Designing a minibinder against phosphoserine phosphatase 1

The histidine of an Arg-His-Gly motif, the signature of histidine phosphatases, marks this site on phosphoserine phosphatase 1 from Bacillota. The binder has 69 residues and meets the site mainly with its second helix and C-terminal tail. Nothing here is measured in a lab: every structure and effect comes from a computer prediction.

Target sequence: MIINLIRHGKTKGNSQKRYIGRTDEPLCEAGISELNNICYPPCDVLAVSPMKRCIMTADIIYPHMEMIICPELTEIDFGSFEGKNYIELSGNADYQKWIDSGGTLPFPGGEDLTSFKNRSIDGFMKLYSELPKNCKLSLIVHGGTIMSLMEHFSFPASSYYDNQCGNGHGFIVDFDGKNMRRTGEI

Starting binder: MSEKEKIGLEELQEAMEKPLEYVLEELIEVIEEAMEYAEEEGDTALYQALKKSKTIAQVWLMIVRGRPD

Folding the sequences together gives this model.
Amino acid sequence: MIINLIRHGKTKGNSQKRYIGRTDEPLCEAGISELNNICYPPCDVLAVSPMKRCIMTADIIYPHMEMIICPELTEIDFGSFEGKNYIELSGNADYQKWIDSGGTLPFPGGEDLTSFKNRSIDGFMKLYSELPKNCKLSLIVHGGTIMSLMEHFSFPASSYYDNQCGNGHGFIVDFDGKNMRRTGEI
Amino acid sequence: MSEKEKIGLEELQEAMEKPLEYVLEELIEVIEEAMEYAEEEGDTALYQALKKSKTIAQVWLMIVRGRPD
């Protein structure tokens, strides 16, 4: 199955370098403009995270297509870091511990990384199991969601933070039910 | 302006607009080179320490790019 892994367009919080997980922001005007300047691969099936920013991105990129809503594919809950940027978090001891761990410790009042990765993998596999193996899927989700899927499925193997991408960008992969082989970028 | 002057000015403007991102990308590359050296020498402790340093730099690169979503 060919899969287009697409990170949603830019929101206001993204432009301010804020942690935006469960915070349900729409795309900003610059984010909408940027999407219109990108050429996206065609797809047979469109699946999205239920977050407003993902739904708006899908509606712009693939207008008039029916969307499969995937509730398990929402972004990680950043807890007490939600809506804040690294300047505002300067001097916060929990933030410093999170940085020093290489981004692996739980967010206070948020979601731990292992639980987030597991639900992302499970949500993706549930979707995959319901689709024809030869279809082209576009999956419009979040940076953390893409990094979780790529860490788990990528061949050759990659680490979580190896798989960063910009708003409205992402990866084209060939998925055989076990391994995602990167064949392009978006 | 000559063709070379235009190209040089564009490169300078780009560097000034993304100085921290550029530095972090170069830092990650240097760490990766050091990791290869540590691996070739069989220095497992140094390799693991450098790998952690790489990950921290990648987290900061994500943050400064406005990508912590």
């Amino acid at each position: 199955m060919i899969i287009n892994l697409i990170r949603h367009g830019k929101t206001k919080g993204n432009s301010q370098k804020r942690y935006i997980g469960r915070t349900d922001e729409p795309l900003c005007e610059a984010g909408i403009s940027e999407l219109n300047n990108i050429c996206y691969p065609p797809c047979d099936v469109l699946a999205v995270s239920p977050m407003k920013r993902c739904i708006m991105t899908a509606d712009i990129i693939y207008p008039h297509m029916e969307m499969i809503i995937c509730p398990e594919l929402t972004e990680i809950d950043f807890g007490s870091f939600e809506g804040k940027n690294y300047i505002e978090l300067s001097g916060n001891a929990d933030y410093q511990k999170w940085i020093d761990s290489g981004g692996t410790l739980p967010f206070p009042g948020g979601e731990d990384l292992t639980s987030f990765k597991n639900r992302s993998i499970d949500g993706f596999m549930k979707l995959y199991s319901e689709l024809p193996k030869n279809c082209k899927l576009s999956l419009i989700v979040h940076g953390g969601t893409i990094m979780s899927l790529m860490e788990h499925f990528s061949f050759p193997a990659s680490s979580y933070y190896d798989n960063q991408c910009g708003n409205g960008h992402g990866f084209i992969v060939d998925f055989d039910g076990k391994n995602m082989r990167r064949t392009g970028e978006i | 302006m000559s063709e070379k002057e235009k190209i040089g000015l564009e490169e300078l403007q780009e560097a000034m607009e993304k100085p921290l991102e550029y530095v972090l990308e170069e830092l990650i590359e240097v760490i990766e080179e050091a990791m290869e050296y540590a691996e070739e020498e069989g220095d497992t402790a140094l390799y693991q320490a450098l790998k952690k340093s790489k990950t921290i730099a990648q987290v900061w690169l994500m943050i400064v790019r406005g990508r912590p979503d």

Each variant is compared with its parent, the best design so far. Mutated residues are always the binder's, and the residues they contact are the target's.

The first variant has asparagine in place of Ile56 and alanine in place of Trp60, both in the second helix. Ile56 grazes target Ile99, Asp100 and Gly102, while Trp60 rests on Tyr86 and Ile99. The variant is predicted to associate far less readily than the parent, with no reliable pose. Losing the large ring is a plausible cause, but the two mutations cannot be separated.

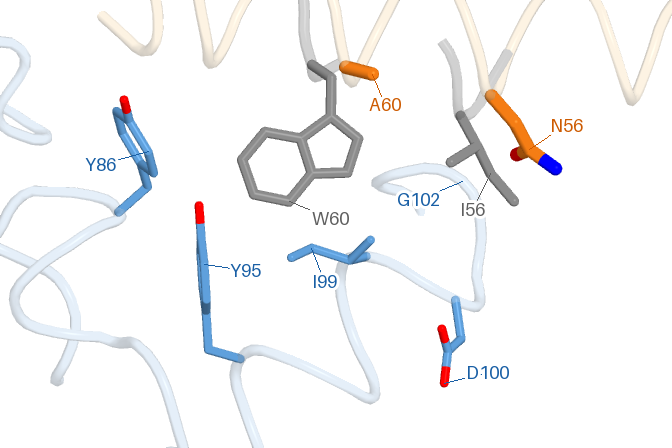
Asn56 and Ala60 with target Tyr86 and Ile99; in close-ups, old side chains are gray, new ones orange and target residues blue. In every panel, a dashed line is a polar contact in that particular model; only those that persist from model to model count as bonds in the text.

At the tail's tip, glycine goes in place of Asp69, which hydrogen-bonds to target His8 and Gly143, touches Ile20 and pairs with Arg53, but lies near the like-charged Glu75. This variant binds better in the prediction and becomes the parent. Gly69 makes only light contact, while binder Arg67 and Pro68 gain backbone hydrogen bonds to target Arg7 and Ile20. Removing the side chain may ease repulsion and let the tail settle.

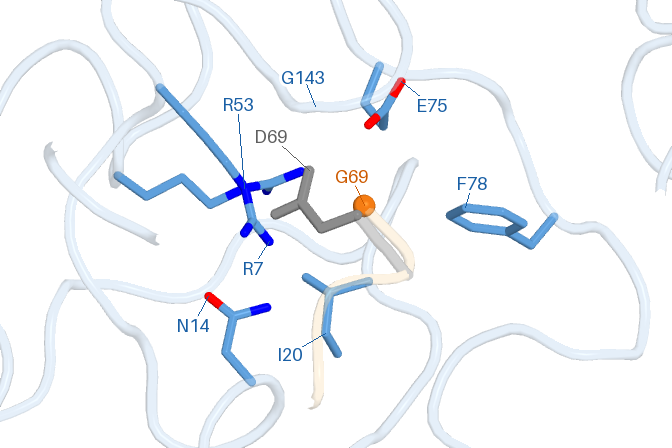
Glycine in place of Asp69, with target Arg7, Ile20, Arg53 and Glu75.

Valine goes in place of both Ile56 and Gly66, a tail residue that brushes target Arg7, Asn14 and Lys17. The computed affinity trails the parent's by far, and no dependable pose emerges. The tail may need glycine's small size or flexibility, though the shorter side chain at 56 could also matter.

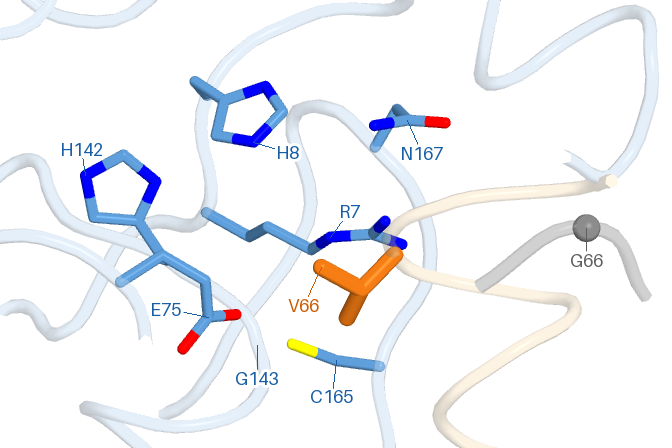
Valine in place of Gly66, laid onto the parent's pose, with target Arg7, His8 and His142.

Tyrosine in place of Arg67 alters a tail residue that lies against target Arg7, Cys165 and Gly166. Predicted affinity is essentially unchanged. The ring keeps these contacts, including the backbone hydrogen bond to Arg7, so the meeting of two positive charges apparently costs the parent little.

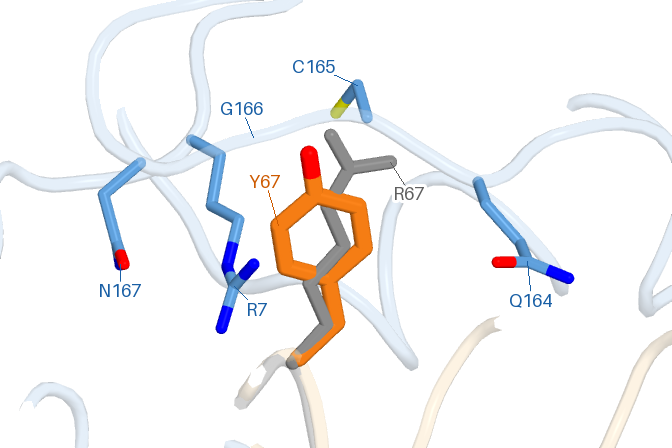
Tyrosine in place of Arg67, with target Arg7, Cys165 and Gly166.

One variant combines leucine in place of Thr55, methionine in place of Gln58, serine in place of Ile63 and lysine in place of Pro68. Thr55 touches target Gly102 and Tyr161, and Gln58 touches Tyr161 and hydrogen-bonds to Asp162 and Gln164. Ile63 rests on Tyr86, and Pro68 on Tyr19. In the model, the binder appears to hold far less tightly. Ser63 hydrogen-bonds to Tyr19 and Tyr95, and Lys68 reaches Phe78 and Trp98, but the hydrogen bond to Asp162 and the packing of 63 on Tyr86 vanish, as do backbone bonds from binder Met62 and Arg67. Polar groups may sit poorly among these rings, though no single mutation can be blamed.

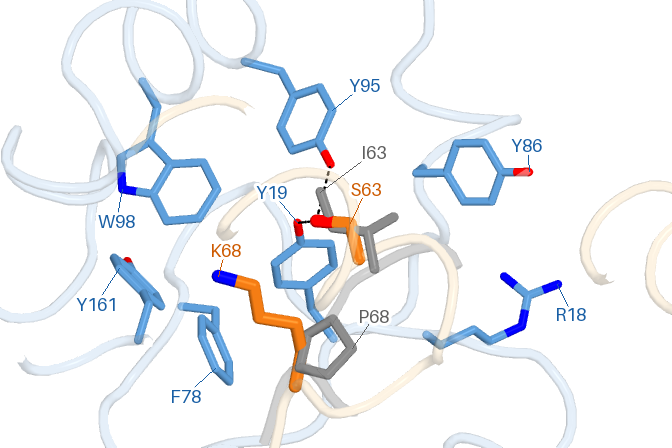
Lys68 and Ser63 with target Tyr19, Phe78, Tyr86, Tyr95 and Trp98.

Asparagine in place of Pro68 comes with aspartate in place of Gly69. The proline touches target Tyr19 and bonds to the Ile20 backbone, and the glycine makes only glancing contacts. Binding is expected to be on par with the parent's. Asn68 bonds to the Lys17 backbone, and Asp69 pairs with Arg7 and hydrogen-bonds to His8 and Asn14, though it is again near Glu75. Aspartate thus seems tolerable beside a different neighbor, perhaps because new bonds offset the repulsion.

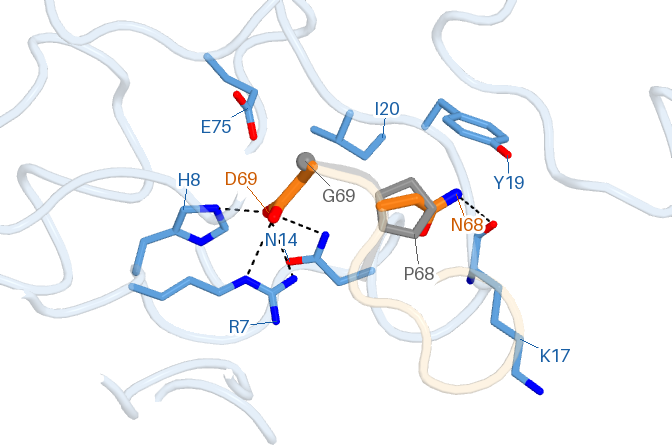
Asp69 and Asn68 with target Arg7, His8, Asn14, Lys17 and Glu75.

Isoleucine in place of Val59 enlarges a helix residue nestled against target Trp98, Gly102 and Tyr161. The variant is predicted to associate about as readily as the parent. Ile59 keeps all three partners, and binder Lys52 and Ile56 now touch target Ser101 and Asp100. There seems to be room for one more carbon.

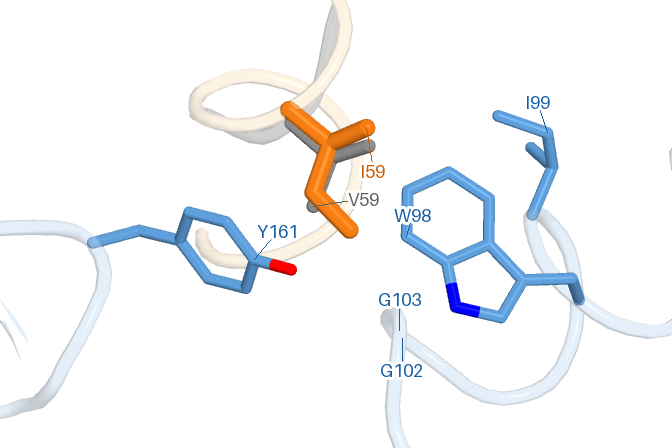
Isoleucine in place of Val59, with target Trp98, Gly102 and Tyr161.

Late in the second helix, tyrosine goes in place of Val64, whose backbone hydrogen-bonds to target Lys17. The modelled variant binds about as well. Tyr64 keeps that bond, which needs no particular side chain, and adds contact with Tyr86 to no evident benefit.

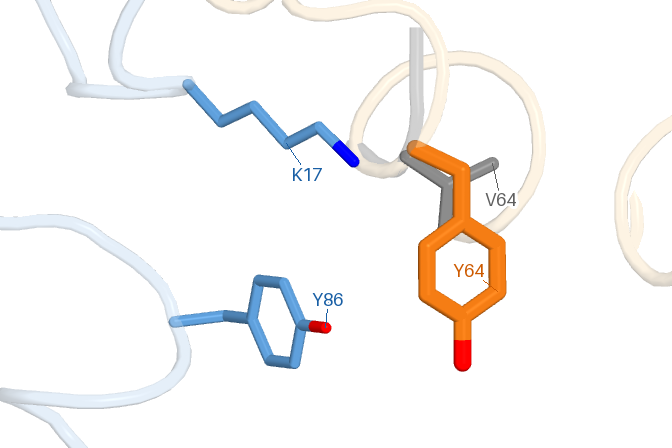
Tyrosine in place of Val64, with target Lys17 and Tyr86.

Leucine in place of the same Val64 is joined by tyrosine in place of Lys4, leucine in place of Glu41 and glutamate in place of Lys51. Of those three, only Lys51 even grazes the target, at Ser159. Computed affinity roughly equals the parent's. Leu64 keeps the Lys17 bond and reaches Tyr86, while the others make no lasting contact, which probably explains their small effect.

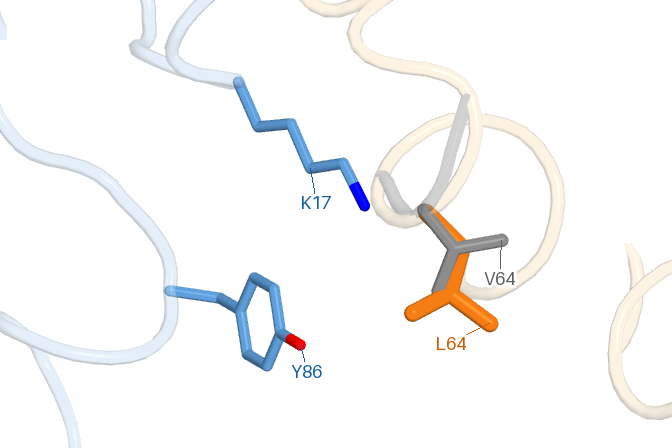
Leucine in place of Val64, with target Lys17 and Tyr86.

Tryptophan in place of Val64, beside target Lys17, is paired with lysine in place of Gly69, near Arg7 and His8. Predicted affinity is sharply reduced, and the model finds no trustworthy pose. Lysine may be too long and too positive for that recess, or tryptophan may exceed the room at 64.

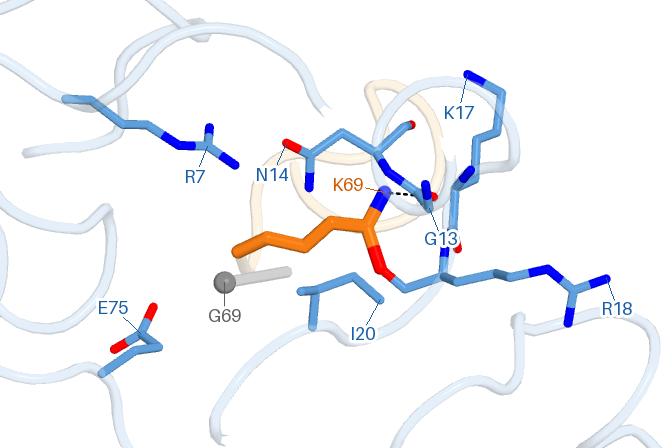
Lysine in place of Gly69, with target Arg7, Lys17 and Glu75.

Methionine in place of Leu20 changes a first-helix residue with no persistent target contact. The binder appears just as tightly held in the prediction. Met20 also stays clear of the target, as fits a conservative change away from the interface.

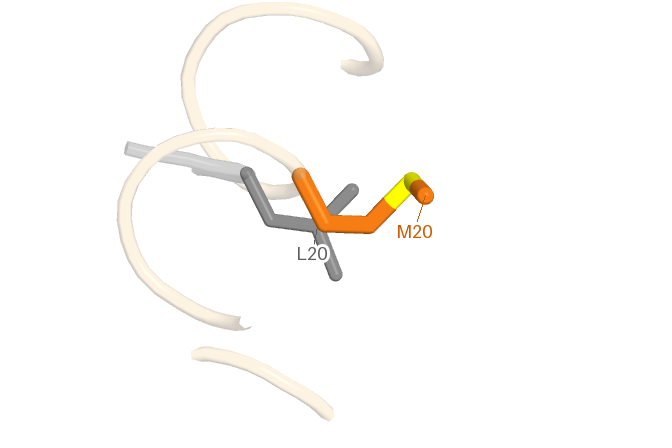
Methionine in place of Leu20, with no target residue close enough to draw.

Asparagine in place of Asp43, in a loop off the interface, accompanies isoleucine in place of Pro68, which contacts target Tyr19 and Ile20. Stronger binding is expected, and this variant becomes the parent. Ile68 lies against both Tyr19 and Phe78, and Gly69 gains a backbone bond to Gly143, although the Ile20 bond and binder Arg67's contacts with target Arg7 disappear. A hydrophobic side chain against two rings is a likely explanation, but a contribution from Asn43 cannot be excluded.

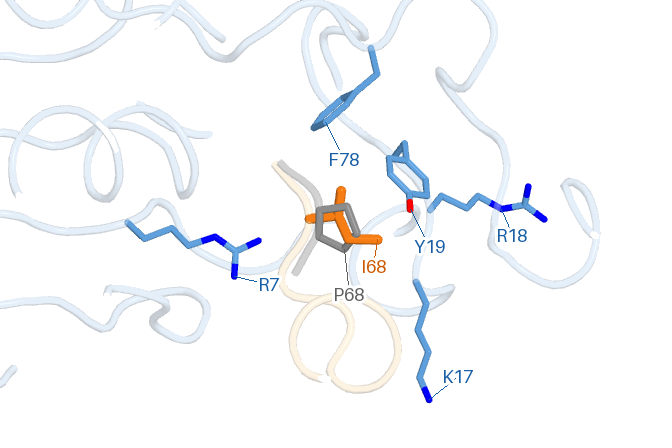
Isoleucine in place of Pro68, with target Tyr19 and Phe78.

Phenylalanine in place of Met62 comes with threonine in place of Arg67. Met62 sits on target Tyr161 and Gln164, and Arg67 on Cys165 and Gly166. The variant is predicted to associate far less readily. Phe62 additionally reaches Met147, while Thr67 gives up its packing for a hydrogen bond to Gln164. Threonine may be too short to cover the surface that arginine and tyrosine cover, or the rigid ring at 62 may fit badly.

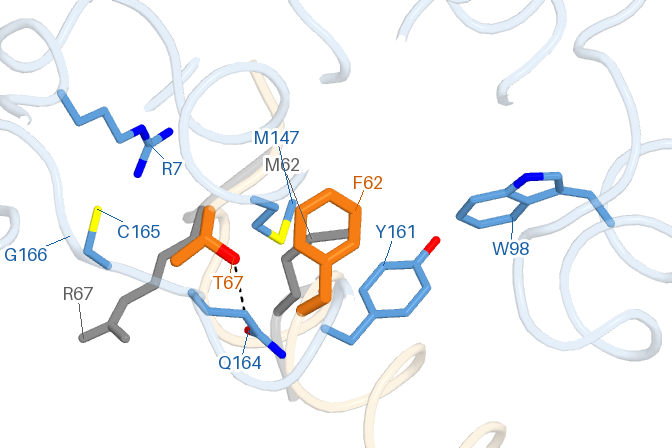
Phe62 and Thr67 with target Met147, Tyr161, Gln164, Cys165 and Gly166.

Tyrosine in place of Val59 puts a ring at the contact with target Trp98, Gly102 and Tyr161. This variant binds far worse in the model. Tyr59 hydrogen-bonds to Tyr19 and still touches both aromatic partners, but it and binder Thr55 lose Gly102. Since isoleucine fits here, the larger ring probably pushes the helix off that glycine.

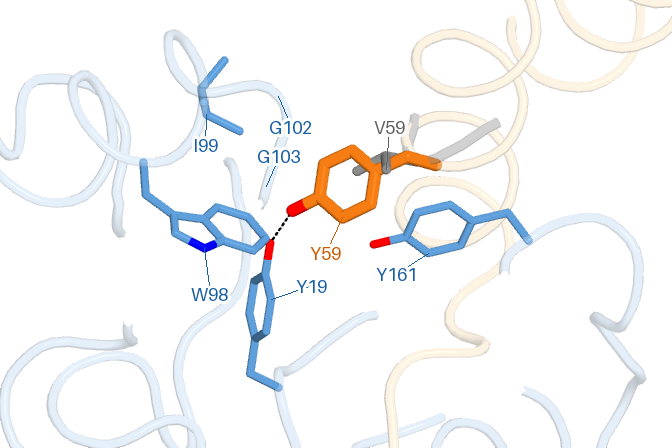
Tyrosine in place of Val59, with target Tyr19, Trp98, Gly102 and Tyr161.

Another variant has alanine in place of both Pro19 and Val30, first-helix residues away from the target, plus isoleucine in place of Val59 and tyrosine in place of Arg67. Val59 sits in its Trp98, Gly102 and Tyr161 pocket, and Arg67 on Cys165 and Gly166. Computed affinity exceeds the parent's, and all four mutations carry forward. Ile59 and Tyr67 keep those partners, binder Glu17 gains contacts with target Lys17 and Tyr86, and Ile68 gains a backbone bond to Asn14. Ile59 and Tyr67 are each neutral alone on an earlier parent, so the gain may come from their combination or from the alanines adjusting the first helix.

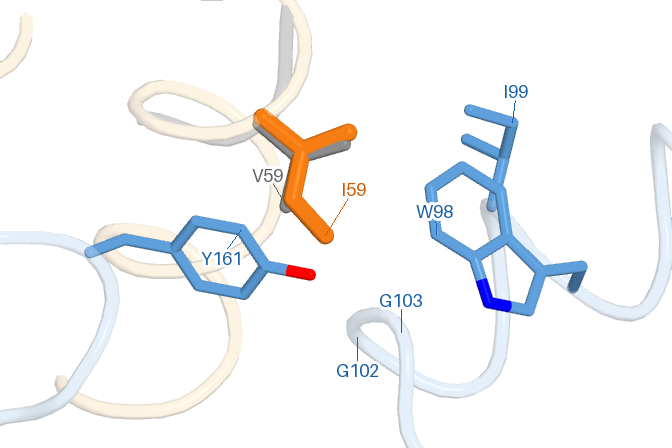
Isoleucine in place of Val59, with target Trp98, Gly102 and Tyr161.

Lysine in place of Glu17 is combined with leucine in place of Ile56. Binder Glu17 forms a salt bridge with target Lys17 and a hydrogen bond with Tyr86, and Ile56 touches Asp100. Predicted affinity is reduced. The new lysine only skims target Lys17, and Leu56 only grazes Ile99. Turning an ion pair into like charges probably hurts, though the lost packing at 56 may share the blame.

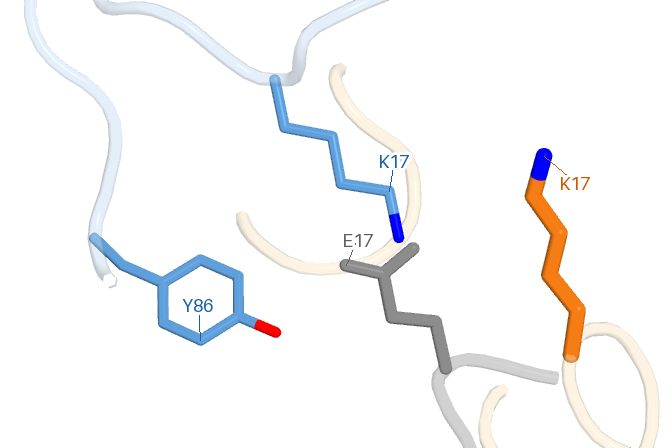
Lysine in place of Glu17, with target Lys17 and Tyr86.

The best design carries Ala19, Ala30, Asn43, Ile59, Tyr67, Ile68 and Gly69. It is predicted to bind far better than the start, with a confidently modelled interface.

Final binder: MSEKEKIGLEELQEAMEKALEYVLEELIEAIEEAMEYAEEEGNTALYQALKKSKTIAQIWLMIVRGYIG

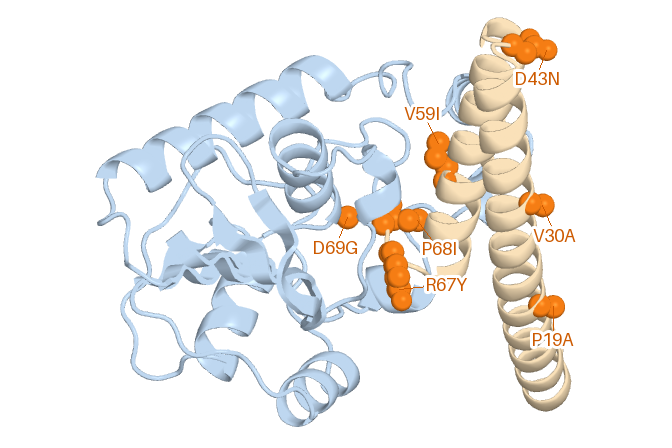
The final complex, with the target pale blue, the binder pale orange and side chains that differ from the start as orange spheres.

The predictions favor a largely hydrophobic helix face: valine or isoleucine at 59 against target Trp98, Gly102 and Tyr161, with Thr55, Ile56, Trp60, Met62 and Ile63 retained around it. At the edges, they favor keeping binder Lys54 and Gln58 on target Asp162, and binder Glu17 on target Lys17 and Tyr86. The preferred tail has glycine at 66 and 69, arginine or tyrosine at 67 over target Cys165 and Gly166, and isoleucine at 68 against Tyr19 and Phe78. Position 64 accepts valine, leucine or tyrosine. The clearest thing to avoid is tyrosine at 59. Lysine at 17 or 69, alanine at 60 and valine at 66 are also suspect, though each is seen only alongside another mutation.